Interviewer: How does a binder grip a site where greasy leucines and phenylalanines lie beside positively charged arginines? The target is an SRPBCC family protein from Actinomycetes.

Target sequence: MAVSSELSAEPEKVWARAIDPSGINDELRPLMRMTVPRGLPDFGLADPEPGNIGRSWLLLFGFLPFDYDDLNIVRLEPGRSFLERSSMLSMRLWEHERTLDPLGSDRCRLTDRVAWEPRLPLPGRLFRPLVRAIFKHRHRRLRRARYASNR

Starting 92-residue minibinder: HKKKDKEKIIKIILTAILLALFIYKSIDEFKESIKEIIEEVKKDDDDNDEDKKELLKELILEEIEDRLEDLILALPMSIIVVDVFFKIINSN

This is the structural model for those sequences.
Amino acid sequence: MAVSSELSAEPEKVWARAIDPSGINDELRPLMRMTVPRGLPDFGLADPEPGNIGRSWLLLFGFLPFDYDDLNIVRLEPGRSFLERSSMLSMRLWEHERTLDPLGSDRCRLTDRVAWEPRLPLPGRLFRPLVRAIFKHRHRRLRRARYASNR
Amino acid sequence: HKKKDKEKIIKIILTAILLALFIYKSIDEFKESIKEIIEEVKKDDDDNDEDKKELLKELILEEIEDRLEDLILALPMSIIVVDVFFKIINSN
Repeated sequence: MAVSSELSAEPEKVWARAIDPSGINDELRPLMRMTVPRGLPDFGLADPEPGNIGRSWLLLFGFLPFDYDDLNIVRLEPGRSFLERSSMLSMRLWEHERTLDPLGSDRCRLTDRVAWEPRLPLPGRLFRPLVRAIFKHRHRRLRRARYASNR
Repeated sequence: HKKKDKEKIIKIILTAILLALFIYKSIDEFKESIKEIIEEVKKDDDDNDEDKKELLKELILEEIEDRLEDLILALPMSIIVVDVFFKIINSN
């Protein structure tokens, strides 16, 4: 499954937001929030290193834990892409690739590709509309975000 | 009267509580977003008053549409989370 958007913003600013915990949570707001895993350095906009980062809890509406993501970054190309291959409470496997393609100095295309294997014996087709809706929501927020604000 | 009927009522109540909490938090976020929109329109000194009014109207309508889309998603997410909670409880 893939969702893609063209963004009218500098690729470097989009990337910085796309890997930052506060930027990721702004994409998810107000539907959910992901906690910052224990042991992750508290320095903001640093690129994540490949490897096991730790457990991030998913909080419905920002307060109710309903899932977790044992974050594992298997590939990182700074400014261009990352590939997450993780396990979750709801998923035996969660795979998420985010790719940034510059289209000029102030435009870029951001693509999210996801794949998953549910832990429960229900058909994965029931999860597909929900996951698609969540990523469409994230992309709506990415398109409306203020990347060039000089406040 | 049956366990199934009682469970359905509890699910409805919990879903309604989650939605009420979502709406309560969303009101504060809406107010802050409107303040930001107004300040941004005021900073544009090149526009005349009619252009500013039209821009403000467009941005507020977009914000309302965004909040409605959030609400549309909040309902099925609340339902699913409550259902999963009861599946976990019933598996013990």

Designer: It must suit both chemistries, here using two helices. Every structure and binding outcome we discuss is computed, not measured.

Interviewer: What does the binder replacement Ile80→Thr do?

Designer: Predicted affinity rises, making this the parent sequence. The smaller threonine still touches target Leu130, while binder Met77 trades target Leu31 for Leu130 and Ile134. That repacking may explain the gain.

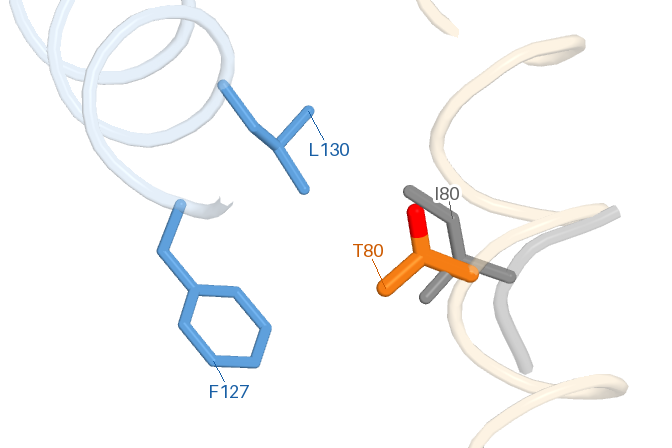
Ile80→Thr near target Phe127 and Leu130, with the old side chain gray, the new orange and target residues blue. Throughout, dashed lines are the polar contacts of just the one model drawn; the description keeps to bonds found in a majority of the models.

Interviewer: And Leu73→Ile + Asp83→Glu?

Designer: This mutant ranks lower. Isoleucine keeps target Leu31 and Ala133 but loses His137, perhaps because it branches nearer the backbone. Position 83 makes no lasting contact either way.

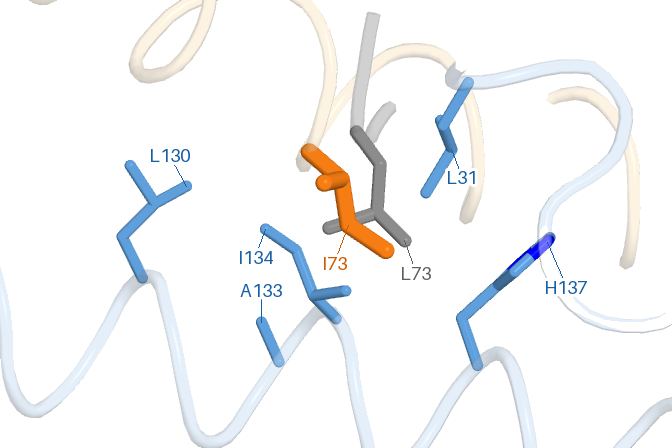
Leu73→Ile with target Leu31, Ala133 and His137.

Interviewer: What about Leu21→Phe + Glu69→Asp + Leu73→Val + Thr80→Met?

Designer: The modelled interface deteriorates. Phe21 adds target Phe61 and Met80 adds Phe127, but Val73 loses His137, and Asp69 keeps its salt bridge to Arg140 without packing against it. The shortened side chains may outweigh the additions.

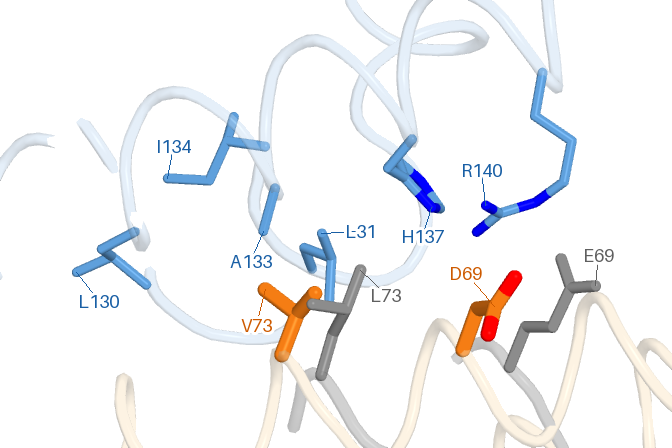
Leu73→Val and Glu69→Asp near target Leu31, His137 and Arg140.

Interviewer: Leu18→Tyr + Asp66→Gln?

Designer: Predicted affinity falls sharply, with no reliable pose. In the parent, Leu18 touches target Leu60 and Asp66 pairs with Arg140 and Arg144. Neutral glutamine cannot form salt bridges, though tyrosine's bulk could also be responsible.

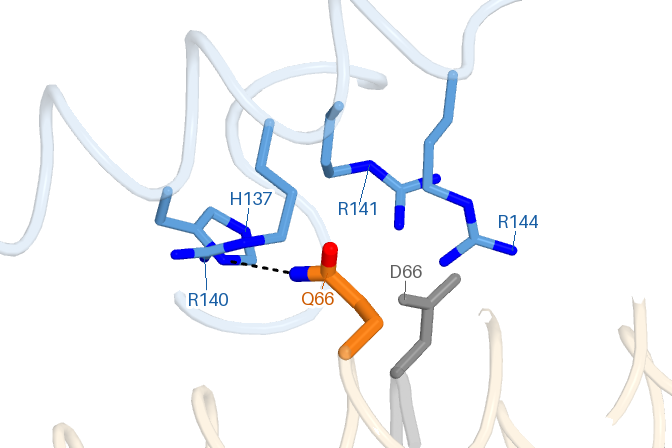
Asp66→Gln beside target Arg140, Arg141 and Arg144.

Interviewer: How does Glu29→Phe fare alone?

Designer: It ranks far lower. Glutamate only grazes target Pro30, whereas the ring lies against Arg29, Pro30 and Arg141. Binder Phe22 and Asp70 both lose Pro30, so the ring may disturb its neighbours in this setting.

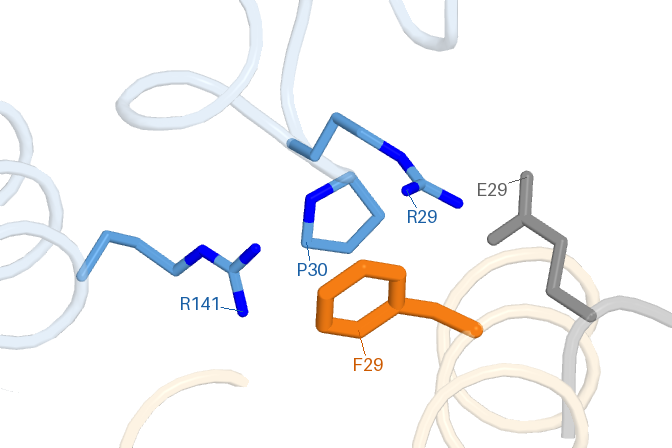
Glu29→Phe with target Arg29, Pro30 and Arg141.

Interviewer: Phe22→His + Glu69→Leu + Leu73→Glu + Val81→Ile?

Designer: These are predicted to diminish binding greatly, leaving no dependable pose. Polar residues replace Phe22, which touches target Pro30 and Phe61, and Leu73, which touches Leu31. Leu69 cannot pair with Arg140, and Ile81 changes the shape facing Leu60 and Phe66. Any could contribute.

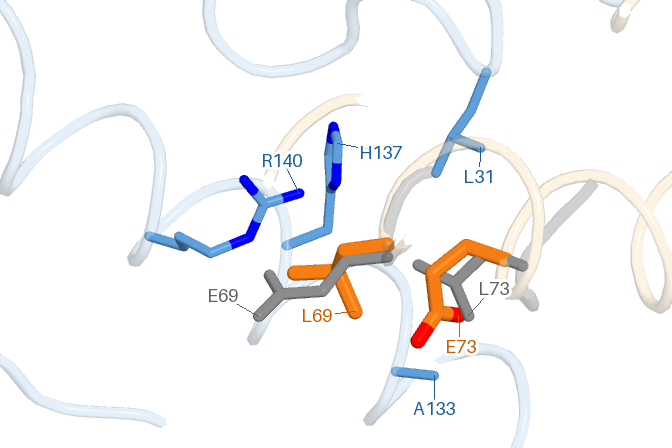
Leu73→Glu and Glu69→Leu overlaid on the parent's pose, near target Leu31, His137 and Arg140.

Interviewer: Ile12→Glu + Ala16→Ser + Phe22→Tyr + Thr80→Ile?

Designer: The mutant ranks much lower, its placement uncertain. Tyr22 adds a hydroxyl where phenylalanine meets target Pro30 and Phe61, and Ile80 undoes the earlier replacement. Positions 12 and 16 lie off the parent's interface, but polarity there might unsettle the fold.

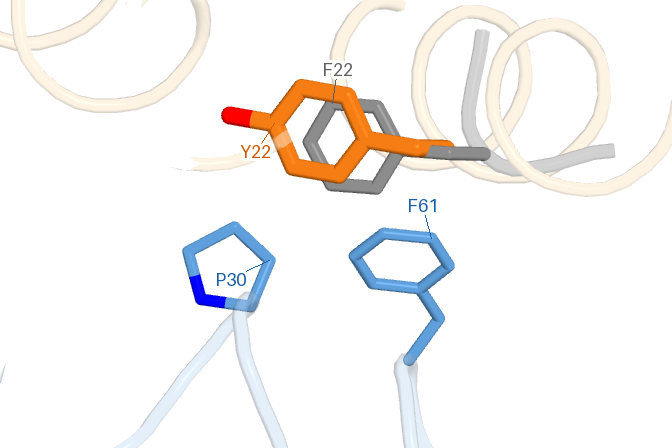
Phe22→Tyr beside target Pro30 and Phe61.

Interviewer: What of Ala74→Gly?

Designer: Predicted affinity drops steeply, and no convincing pose emerges. Alanine's methyl rests on target Phe61. Glycine removes it and tends to loosen helices, so both packing and rigidity may suffer.

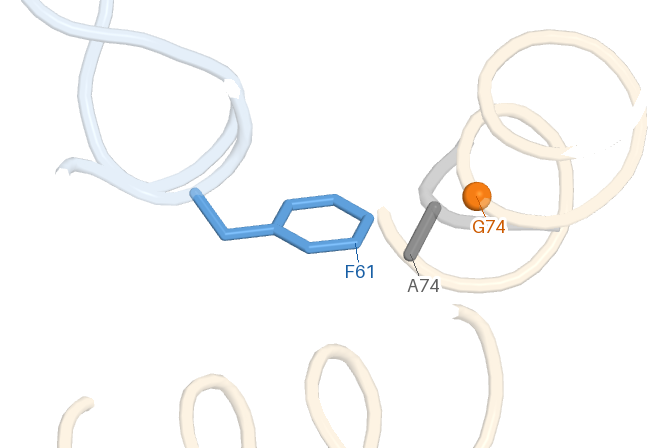
Ala74→Gly beside target Phe61.

Interviewer: Glu62→Met + Asp70→Gln + Ala74→Leu + Lys87→Leu?

Designer: The modelled interface deteriorates badly, without a trustworthy pose. The acids that pair with target Arg144, Arg140 and Arg141 disappear, and Leu74 may crowd Phe61. Lys87, which touches Leu122, changes too, so the cause is unresolved.

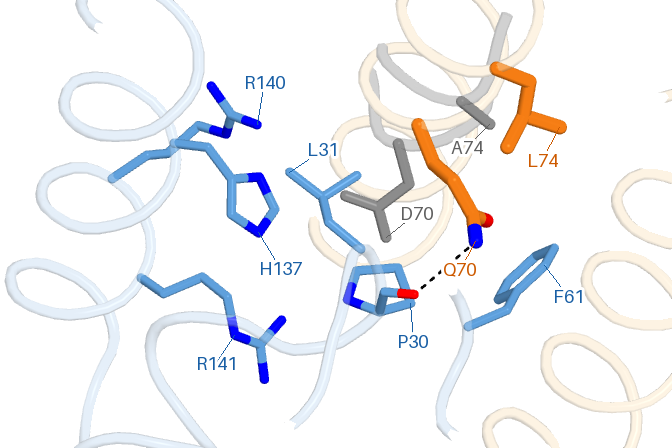
Asp70→Gln and Ala74→Leu near target Phe61, Arg140 and Arg141.

Interviewer: Lys25→Ile + Glu29→Phe + Asp83→Glu + Lys87→Val?

Designer: Together they are predicted to boost binding, and all enter the parent sequence. Ile25 exchanges a hydrogen bond to target Phe61's backbone for packing on Phe61 and Phe63. Phe29 again meets Arg29, Pro30 and Arg141, and binder Glu32 now pairs with Arg29. Glu83 and Val87 make no stable contacts. Since Phe29 alone ranks far lower, its value apparently depends on its companions.

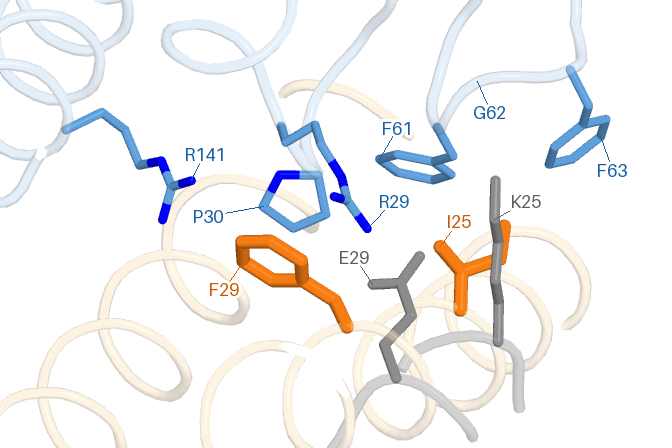
Lys25→Ile and Glu29→Phe with target Arg29, Pro30, Phe61, Phe63 and Arg141.

Interviewer: Glu63→Trp?

Designer: It ranks well below the new parent. The salt bridge to target Arg144 goes, and tryptophan finds no lasting partner. Binder Glu40 also loses Arg146, suggesting a weaker hold on the charged region.

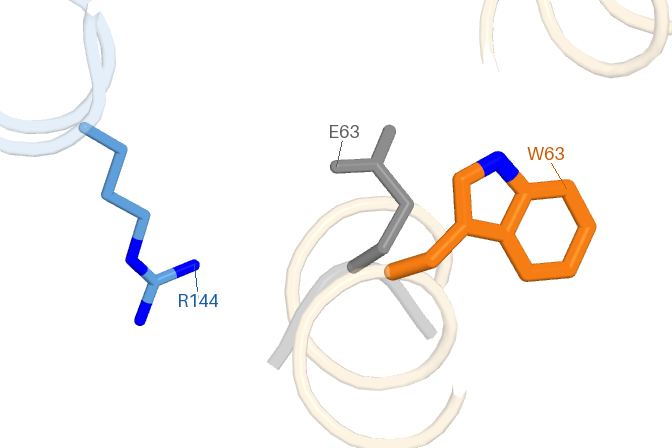
Glu63→Trp near target Arg144.

Interviewer: Glu32→Met + Asp70→Gln?

Designer: Predicted affinity falls heavily. Met32 loses the salt bridge to target Arg29. Position 70 gives up His137 and Arg140, instead bonding to Pro30's backbone and touching Leu31 and Phe61. The binder shifts, so these acids may help position it.

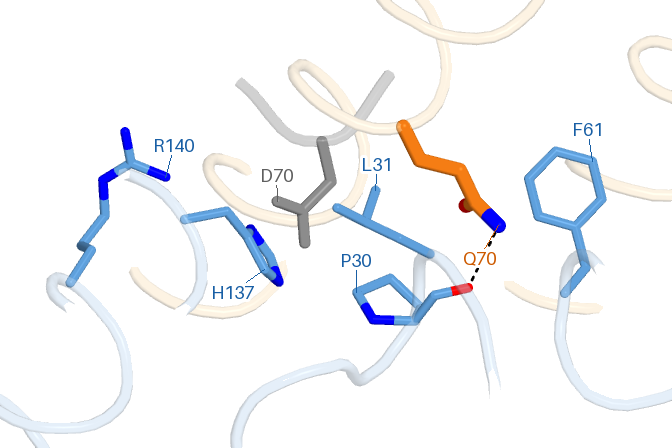
Asp70→Gln among target Pro30, Leu31, Phe61, His137 and Arg140.

Interviewer: Phe22→Ala + Val84→Ile?

Designer: The modelled interface deteriorates markedly. Alanine keeps target Phe61 but no longer reaches Pro30 or Leu31, probably leaving a hollow. Position 84 also switches from Leu120 to Phe127, so the ring's role is not isolated.

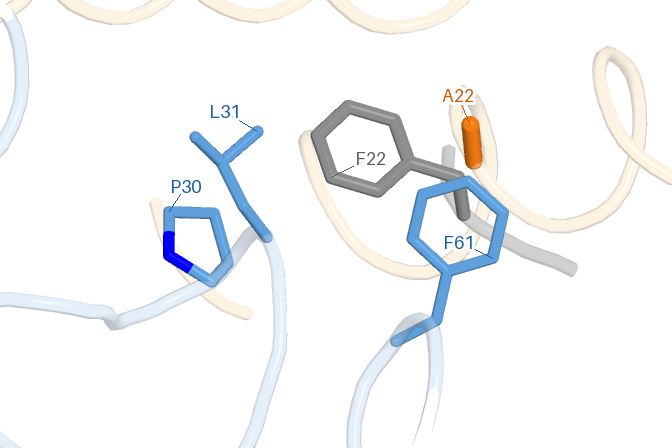
Phe22→Ala with target Pro30, Leu31 and Phe61.

Interviewer: Ser78→Asn?

Designer: This is predicted to diminish binding substantially. Serine just brushes target Phe61, and asparagine holds nothing. Nearby, binder Ala74 loses Phe61 and Met77 loses Leu60, suggesting that the larger polar group disrupts neighbouring packing.

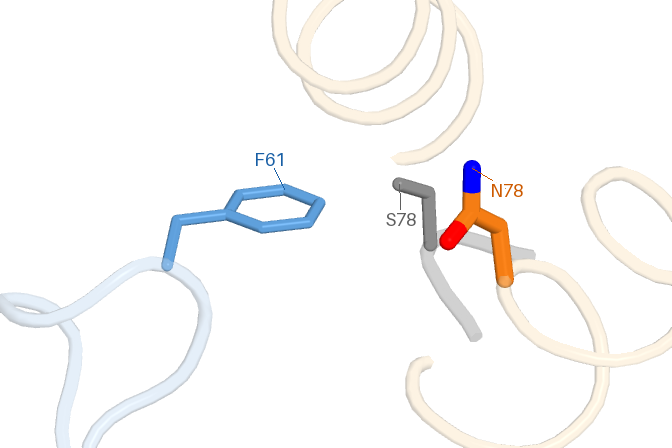
Ser78→Asn near target Phe61.

Interviewer: Tyr24→Pro + Val81→Leu?

Designer: The modelled interface improves, and both join the parent sequence. Leu81 keeps target Phe66 but loses Leu60, while binder Glu62 gains packing on Arg144. Position 24 stays off the interface, and proline usually strains helices. The contacts do not readily explain this gain.

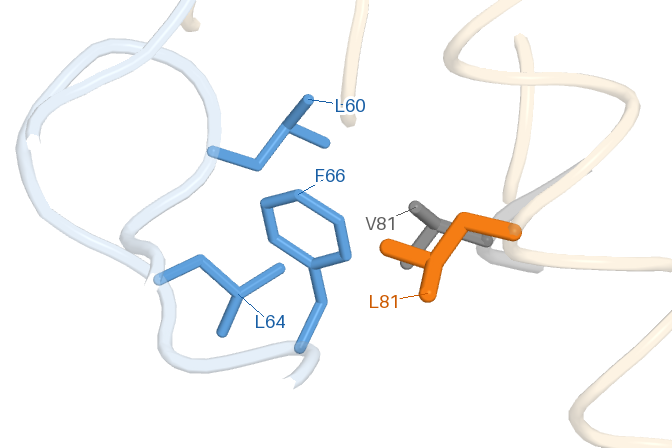
Val81→Leu near target Leu60, Leu64 and Phe66.

Interviewer: Phe29→Tyr + Leu73→Met?

Designer: The pair ranks much lower. Tyr29 keeps target Arg29 and Pro30 but loses Arg141, and binder Asp66 loses its salt bridge to Arg140. Met73 retains Leu31 and Ala133. Either the hydroxyl or methionine's flexibility might disturb the fit.

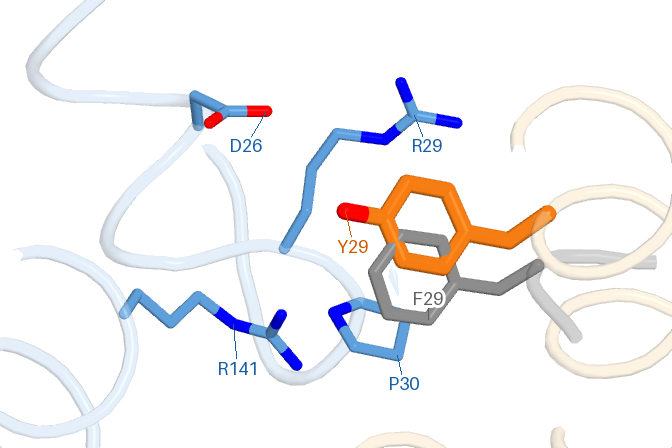
Phe29→Tyr with target Asp26, Arg29, Pro30 and Arg141.

Interviewer: Phe29→Met + Glu40→Lys + Glu62→Asp + Pro76→Gly?

Designer: Predicted affinity falls a long way. Met29 keeps the ring's partners and Asp62 pairs with target Arg144, but Lys40 loses Arg146, plausibly through charge repulsion. Gly76, off the interface like the proline, may add unhelpful flexibility.

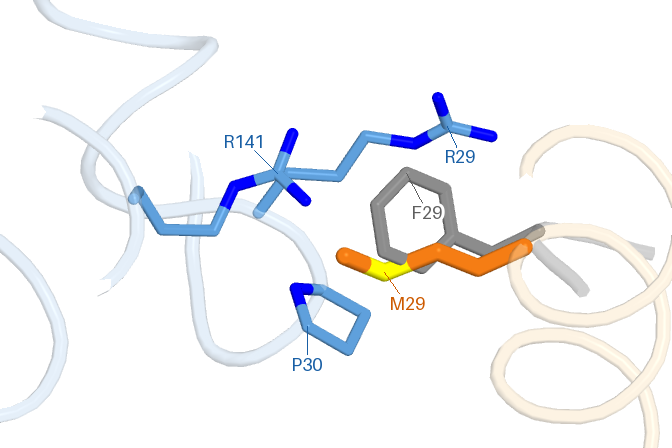
Phe29→Met with target Arg29, Pro30 and Arg141.

Interviewer: Glu40→Gln + Glu63→Tyr + Ser78→Asn + Ile88→Glu?

Designer: It ranks far lower and has no credible pose. Gln40 removes the charge facing target Arg146, and Asn78 is already unfavourable alone in an earlier parent. Positions 63 and 88 lack steady contacts in this parent, leaving their share unclear.

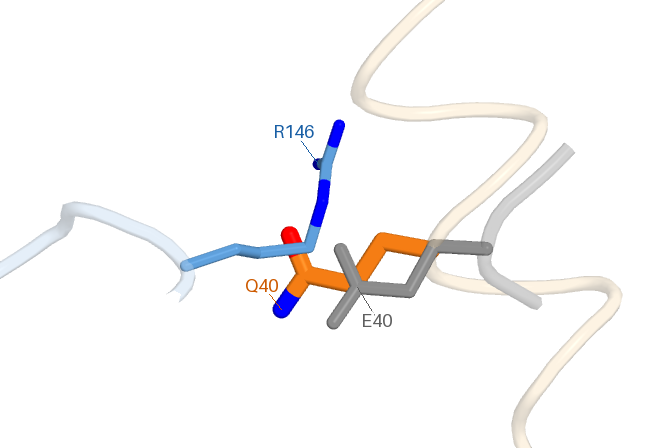
Glu40→Gln overlaid on the parent's pose beside target Arg146.

Interviewer: Which design ranks highest overall?

Designer: The one carrying Tyr24→Pro + Lys25→Ile + Glu29→Phe + Ile80→Thr + Val81→Leu + Asp83→Glu + Lys87→Val. It ranks far above the start, with a confidently modelled interface.

Final sequence: HKKKDKEKIIKIILTAILLALFIPISIDFFKESIKEIIEEVKKDDDDNDEDKKELLKELILEEIEDRLEDLILALPMSITLVEVFFVIINSN

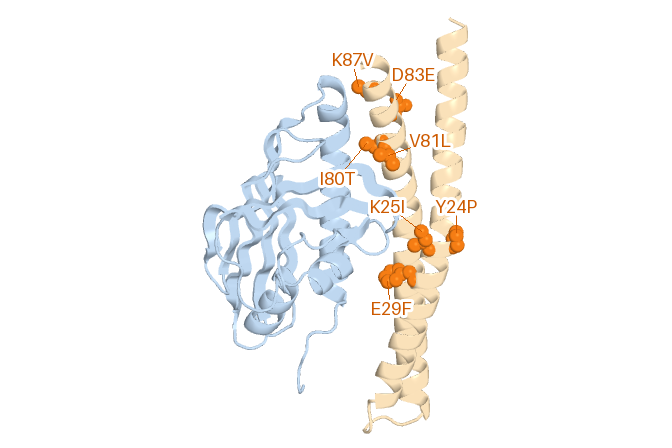
The final complex, target pale blue and binder pale orange, with side chains that differ from the start as orange spheres.

Interviewer: So what does this target want?

Designer: The predictions favor nonpolar side chains over its greasy surface. Binder Leu18, Leu21, Phe22 and Ile25 cover target Pro30, Leu60, Phe61 and Phe63, while Leu73, Met77 and Leu81 meet Leu31, Ala133, Leu60 and Phe66. Small residues suit binder positions 74, 78 and 80, namely alanine, serine and threonine. Phe29 is favored only alongside other replacements.

They also favor acids facing the arginines: binder Glu32 at target Arg29, Glu40 at Arg146, Glu62, Asp66 and Glu69 around Arg140 and Arg144, and Asp70 bonding to His137.

Avoid glycine at 74, asparagine at 78 and tryptophan at 63, each unfavourable alone. With less certainty, since these come from combined replacements, avoid neutralizing the acids, replacing Leu73, or making Phe22 smaller or more polar.